Researcher: The target is the HicB-like antitoxin of toxin-antitoxin system domain-containing protein from Acidobacteriota: MPKAKKTYSYQINVVPEKEGGYTVLVPSLPGCISYGASVEEAAANAREAIELHLENLAAHKEPIPDGNDSVCIFTTLVQVTPSHV

The starting antibody Fv is: VH: DVQLQESGPSLVKPSQTLSLTCSVTGDLIRNGNWSWIRKFPGNRLEYMGYVLHNGYIFYNPSLKSRISITRDTSKNQYYLDLNSVTTEDTATYYCANNQNFYWGQGTLVTVSA VL: DIVLTQSPATLSVTPGNSVSLSCRASQSVGRYLHWYQQKSHESPRLLIKAASIRGSGIPSRFSGSGSGTDFTLSINSVETEDFGMYFCQQEFRRQMTFGGGTKLEIK

This is the structural model for those sequences.
Amino acid sequence: MPKAKKTYSYQINVVPEKEGGYTVLVPSLPGCISYGASVEEAAANAREAIELHLENLAAHKEPIPDGNDSVCIFTTLVQVTPSHV
Amino acid sequence: DVQLQESGPSLVKPSQTLSLTCSVTGDLIRNGNWSWIRKFPGNRLEYMGYVLHNGYIFYNPSLKSRISITRDTSKNQYYLDLNSVTTEDTATYYCANNQNFYWGQGTLVTVSA
Amino acid sequence: DIVLTQSPATLSVTPGNSVSLSCRASQSVGRYLHWYQQKSHESPRLLIKAASIRGSGIPSRFSGSGSGTDFTLSINSVETEDFGMYFCQQEFRRQMTFGGGTKLEIK
């Protein structure tokens, strides 16, 4: 087996857009933004965007946030119709 | 080191199209997210739109019918076209990189008859 | 649209004193808020990203705090080079917006 490389984990926030598709924000990587037509495409594009962002930080000698600062979060919308309001 | 440089006319007549170019050195357009931002007299800043690394584009809804952002990865440039300008479009126009927060020096465009 | 309201509009200060600038969002933006400085005839410069992370090369007298809707940029012992405009900007939604700015000027 090849030697294991360090694996980074970053939270992504997948935001549905009113006109269709999904924007992906990366909380621990300000300025890292991505988009896809489906959740699956958006996540795949986000992975590429994150990899490019980390390479950019390294090239500019900026700190790369450690994956231990990330928390896995699933965020969704719940619509409710309260019976007493 | 990454540098962004705006170029284009400094004076545009009303109803014409304002066309600007951002030339990028020190990084590849293909690898980043790139914006157009303008600053009006009175210090109000507006995000006009941006192109993402994968080619997707966002336009500010207030400009949607008039704005076009394109890029040419072979020339390492991206572009702004703003149609049907009025005097209210007079502003300093900046190109910017979203990932590193670098801005071009800005170019003042005056819309005047 | 997420509206960012900066206060005060103008802040006069004697060098050596400390100041705080406010940015309030019309809805929660989490920590997706950035601070920029713009001096006369210059382009904006990133000071603070993600509410509290200083940008590269930014002096430690600059600090940011807050989350959600209320954010503060603090400048300890203001220096003459700090005078100019200060803007906040949110990156929470794809329609990014800026605050109206605070002018920091010498008293």

Modeller: All structures and outcomes here are computed predictions, untested by experiment.

Researcher: Numbering sequentially along each chain, take L52V in the heavy chain (HC), where leucine rests against target Ile33 and Ser34. Is it expected to increase affinity?

Modeller: No; no change is expected. Valine makes no lasting contact, so the leucine's packing seems to contribute little. The starting design remains the current lead.

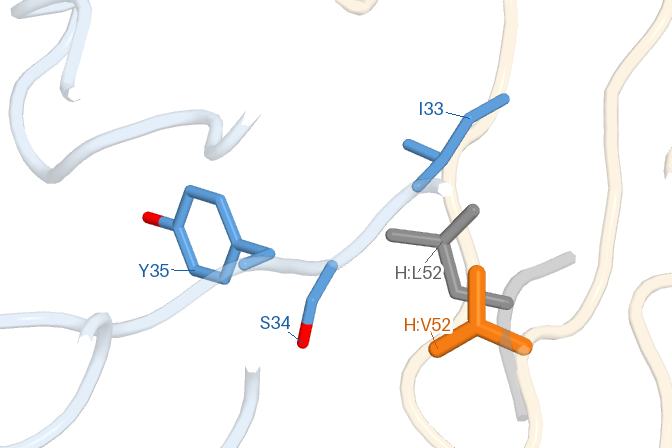
HC L52V is shown with the old side chain gray, the new one orange, and target Ile33, Ser34 and Tyr35 blue. In every panel, a dashed line is a polar contact in that particular model; only those that persist from model to model count as bonds in the text.

Researcher: HC Y56F alters a tyrosine that packs against target Tyr35 and hydrogen-bonds to target Glu41. Is it a help, a hindrance, or neither?

Modeller: Neither, by the prediction, so it is not kept. The ring still meets target Tyr35 and the hydrogen bond goes, while light-chain (LC) Arg93 gains one to the backbone of target Pro16. The hydroxyl appears dispensable.

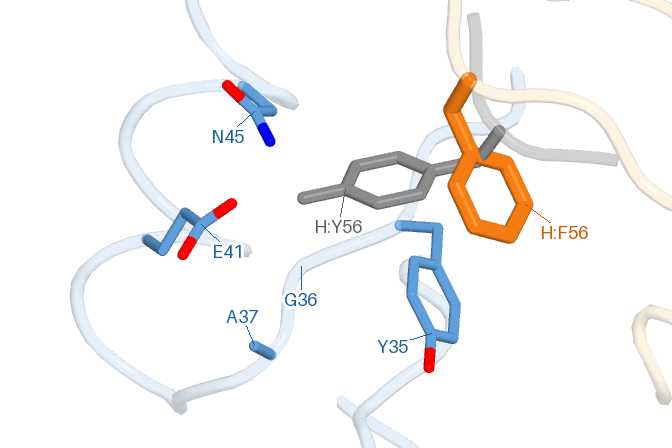
HC Y56F is shown with target Tyr35, Glu41 and Asn45.

Researcher: LC Phe92 only grazes target Leu25. Rate LC F92I as positive, negative, or null for affinity.

Modeller: Most likely null, as modelled. Isoleucine settles against target Leu25, but this fuller contact brings no evident benefit, and the current lead stands.

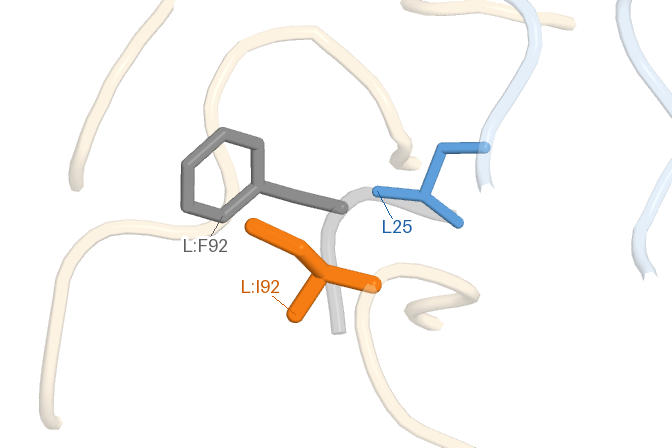
LC F92I appears beside target Leu25.

Researcher: LC Tyr32 hydrogen-bonds to target Asn13 and lies against target Leu25 and Pro27. What is the expected affinity change for LC Y32F?

Modeller: An increase is expected, making this the current lead. Phenylalanine gives up the hydrogen bond and covers target Leu25, Val26 and Pro27. This nonpolar patch probably suits a ring with no hydroxyl to accommodate.

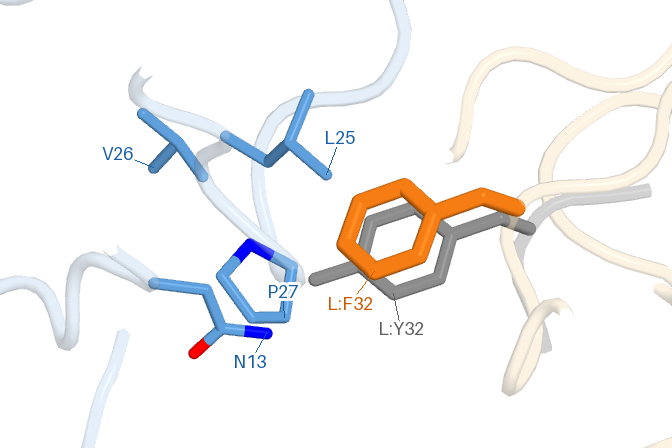
LC Y32F is drawn with target Asn13, Leu25, Val26 and Pro27.

Researcher: LC F32W enlarges the ring on those same three residues. Is it expected to increase affinity?

Modeller: No; a decrease is expected, so phenylalanine stays. Tryptophan touches the same residues, so the contacts don't explain the loss, though its bulk may fit less comfortably.

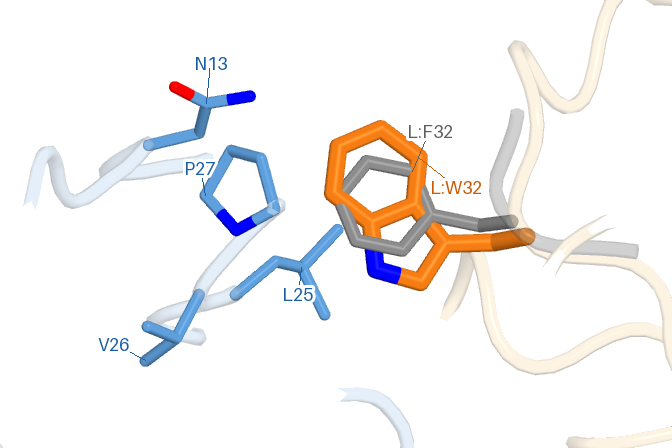
LC F32W is drawn with target Asn13, Leu25, Val26 and Pro27.

Researcher: HC Y56S removes the ring resting on target Tyr35. What is your verdict: help, hindrance, or neither?

Modeller: A large predicted hindrance, and the mutation is dropped. The design cannot be placed reliably on the target, leaving its contacts unknown. Since phenylalanine is tolerated here, the aromatic ring is probably what matters.

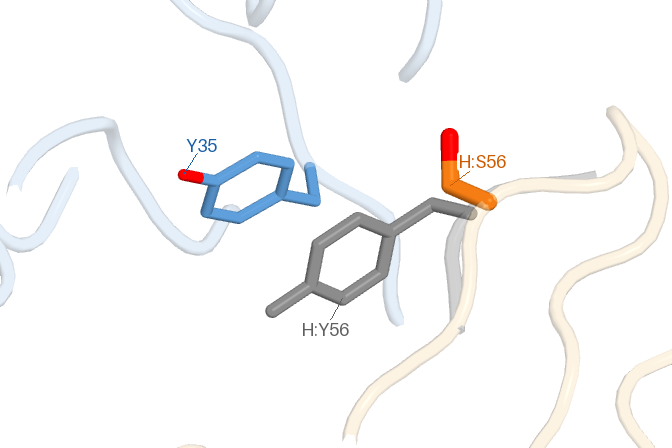
HC Y56S is laid onto the earlier design's pose beside target Tyr35.

Researcher: Consider HC L52A + HC Y56I + LC R93F. On the target, the leucine touches Ile33 and Ser34, the tyrosine Tyr35, and the arginine Val15. Is this positive, negative, or null?

Modeller: Most likely negative for predicted affinity, so the current lead holds. No dependable binding arrangement emerges. Losing the HC Tyr56 ring is a plausible cause, but the three mutations cannot be separated.

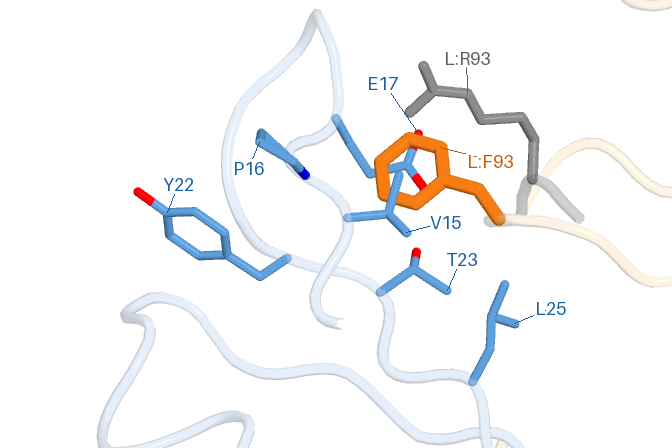
LC R93F is overlaid on the earlier design's pose near target Val15, Pro16 and Glu17.

Researcher: HC Asn54 hydrogen-bonds to the backbone of target Tyr35, HC Gln99 leans on target His53, and LC Arg31 has no stable contact. What affinity change is expected for HC N54T + HC Q99N + LC R31Q?

Modeller: A predicted increase, and all three enter the current lead. HC Thr54 packs against target Asn45, HC Asn99 brushes target Pro30, Gly31, Cys32 and His53, and LC Gln31 hydrogen-bonds to the backbone of target Pro27. Elsewhere, LC Phe92 settles onto target Leu25, while HC Asn100 loses its bond to target Asn56. Compact, neutral polar groups may fit better, though no single mutation can take the credit.

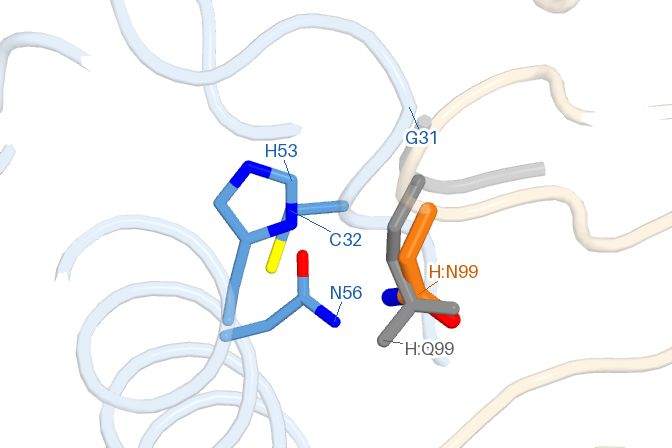
HC Q99N is shown with target Gly31, Cys32, His53 and Asn56.

Researcher: HC Asn33 hydrogen-bonds to the backbone of target Ile33, HC Asn99 has those light contacts, and HC Tyr102 skims target Glu62. Is HC N33D+N99I+Y102I expected to increase affinity?

Modeller: No; a large decrease is expected, and none is kept. HC Asp33 hardly reaches target Ile33, HC Ile99 packs against target His53 and Asn56, and HC Ile102 has no regular partner. HC His53, HC Thr54 and LC Arg94 also lose interactions with target Glu48, Asn45 and Tyr35, respectively. Aspartate may be partly responsible, since it adds a charge and lacks asparagine's hydrogen-bond donor.

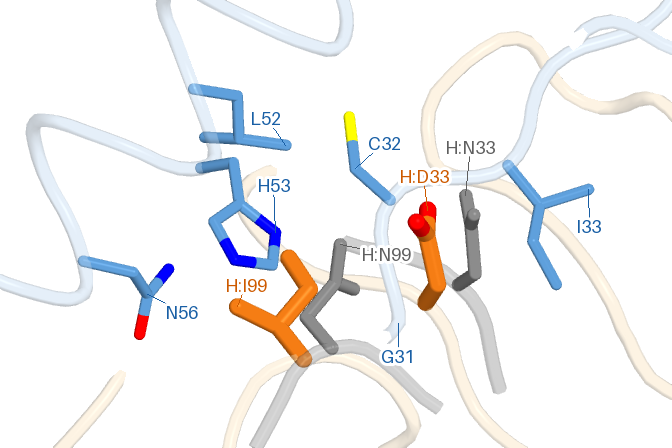
HC N99I and HC N33D appear with target Ile33, Leu52, His53 and Asn56.

Researcher: Does HC Y102Q alone, replacing the tyrosine that skims target Glu62, help, hinder, or do neither?

Modeller: Neither, really, in the prediction, so tyrosine stays. Glutamine holds no persistent contact, suggesting that this peripheral position contributes little.

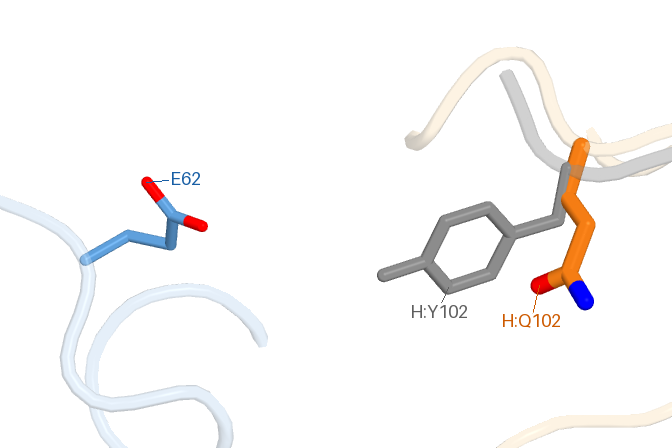
HC Y102Q appears with target Glu62.

Researcher: Rate HC N33F + HC N99Y + LC R94N for affinity. Both asparagines have the contacts just described. LC Arg94 packs against and hydrogen-bonds to target Glu17 and Tyr35, and forms a salt bridge with target Glu19.

Modeller: Most likely negative, as computed, leaving the current lead unchanged. HC Phe33 meets target Ile33 without the hydrogen bond, and HC Tyr99 lies against target His53 and Asn56. LC Asn94 keeps only its packing and backbone bond with target Glu17. The lost polar links may outweigh two gains: a hydrogen bond from HC Asn100 to target Asn56 and a salt bridge from LC Arg93 to target Glu17.

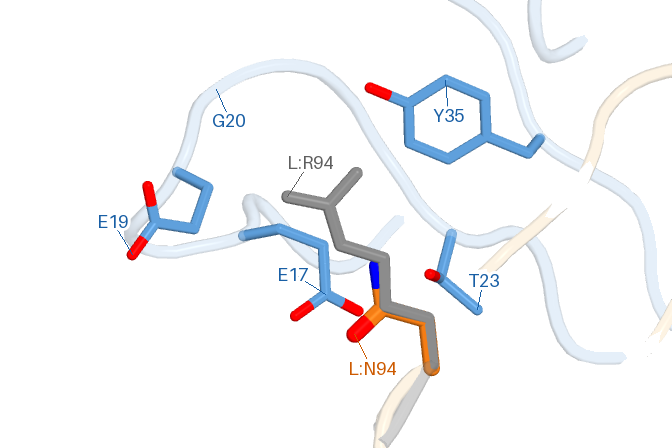
LC R94N is drawn with target Glu17, Glu19 and Tyr35.

Researcher: HC Asp27 hydrogen-bonds to target Asn56, HC Leu52 touches target Ser34, and LC Phe32 covers target Leu25 through Pro27. What affinity change is expected for HC D27Y + HC L52A + LC F32L?

Modeller: A large predicted decrease, so the design is set aside. Its placement is too uncertain to read contacts from. Losing the aspartate's bond or the aromatic packing could matter, but the blame cannot be apportioned.

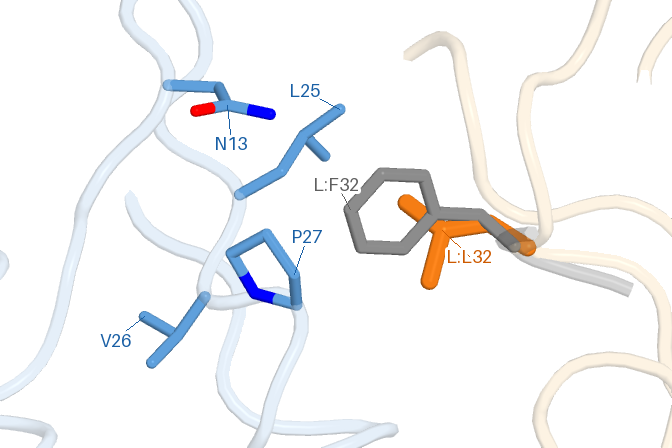
LC F32L is shown with target Asn13, Leu25, Val26 and Pro27.

Researcher: HC Y56R swaps the ring against target Tyr35 for a charged side chain. Is it expected to raise affinity?

Modeller: No; a decrease is expected, and tyrosine is retained. Arginine packs against and hydrogen-bonds to target Tyr35, which HC Phe58 now touches too, while LC Arg93 leaves target Val15. Despite the added bond, a flexible chain seems a poor substitute for the ring.

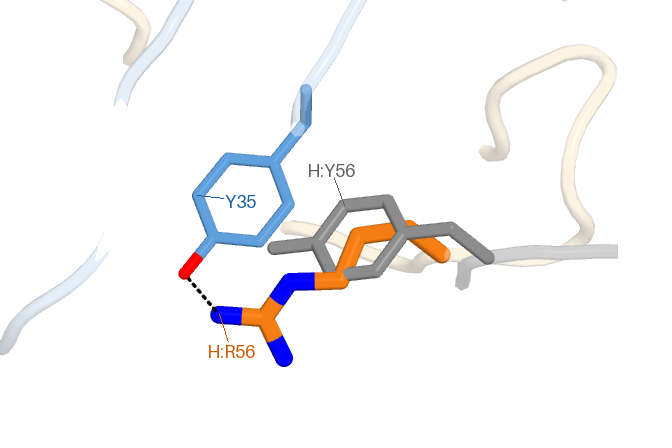
HC Y56R appears beside target Tyr35.

Researcher: HC Gly32 has no consistent contact with the target. Your verdict on HC G32L: help, hindrance, or neither?

Modeller: A predicted help, and this design becomes the current lead. Leucine packs against target Asn56, HC Asn100 regains its hydrogen bond to that residue, and HC Asp27 gains packing and a hydrogen bond with target His60. The added side chain probably fills space beside the target helix and steadies neighbouring contacts.

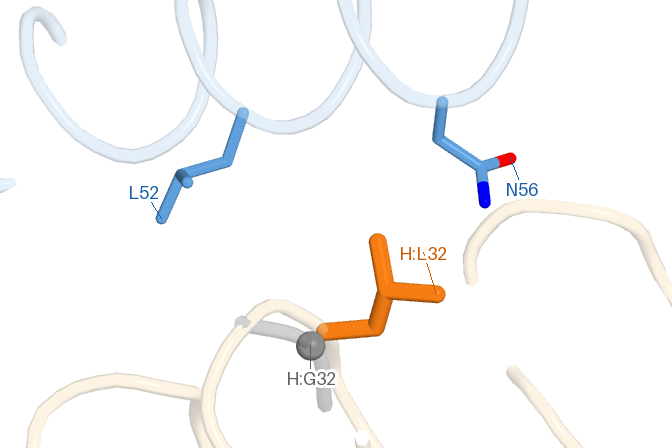
HC G32L is drawn with target Leu52 and Asn56.

Researcher: HC N100T replaces the asparagine bonded to target Asn56. Is it positive, negative, or null?

Modeller: Most likely null for modelled affinity, so it is not adopted. Threonine only brushes target Asn56, suggesting that this particular hydrogen bond is worth little.

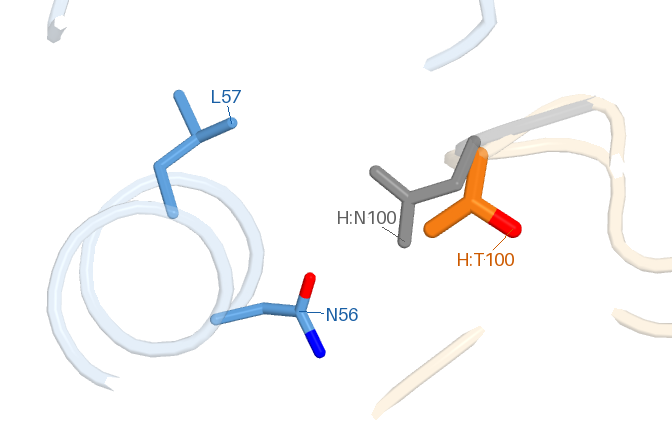
HC N100T is shown with target Asn56 and Leu57.

Researcher: HC Asn33 bonds to the backbone of target Ile33, HC Leu52 touches target Ser34, and LC Phe32 rests on target Leu25 and Pro27. What affinity change is expected for HC N33D + HC L52M + LC F32Y?

Modeller: A large decrease is expected. HC Asp33 loses the backbone bond, HC Met52 spans target Ile33 through Tyr35, and LC Tyr32 keeps its packing and bonds to target Asn13. HC Asp27 stops packing against target His60. The tyrosine undoes an earlier gain, and HC N33D again accompanies a steep fall, so both are suspects, though neither is isolated here.

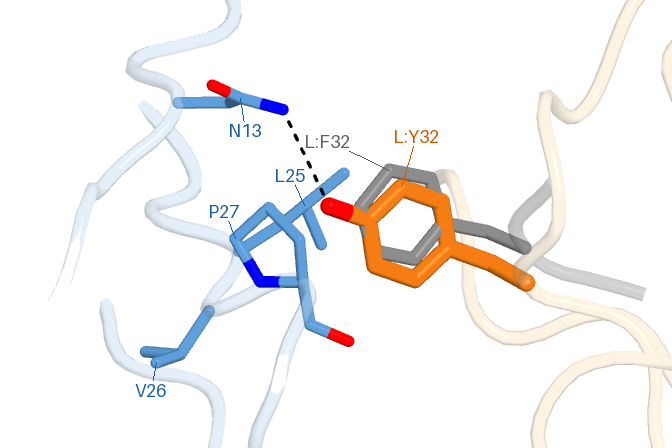
LC F32Y appears with target Asn13, Leu25, Val26 and Pro27.

Researcher: Which design is best overall?

Modeller: The one carrying HC G32L+N54T+Q99N and LC R31Q+Y32F, which is predicted to bind far better than the start: VH: DVQLQESGPSLVKPSQTLSLTCSVTGDLIRNLNWSWIRKFPGNRLEYMGYVLHTGYIFYNPSLKSRISITRDTSKNQYYLDLNSVTTEDTATYYCANNNNFYWGQGTLVTVSA VL: DIVLTQSPATLSVTPGNSVSLSCRASQSVGQFLHWYQQKSHESPRLLIKAASIRGSGIPSRFSGSGSGTDFTLSINSVETEDFGMYFCQQEFRRQMTFGGGTKLEIK

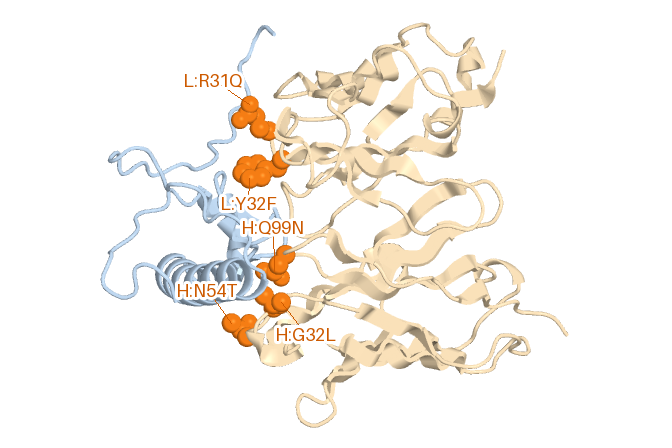
The final complex shows the target in pale blue, the binder in pale orange, and side chains that differ from the start as orange spheres.

Researcher: What does this target want from a binder?

Modeller: The predictions favor phenylalanine at LC 32 against target Leu25 and Pro27, an aromatic ring at HC 56 against target Tyr35, and leucine at HC 32 against target Asn56. HC Thr54, HC Asn99 and LC Gln31 are favored as a group.

With less certainty, because the evidence comes from combined mutations, they favor keeping the polar links: neutral HC Asn33 to the backbone of target Ile33, HC Asp27 to target Asn56 and His60, and positively charged LC Arg94 to target Glu17 and Glu19.

HC 52, HC 100, HC 102 and LC 92 each tolerate the single mutation tried. The predictions argue against tyrosine or tryptophan at LC 32, serine or arginine at HC 56, and probably aspartate at HC 33.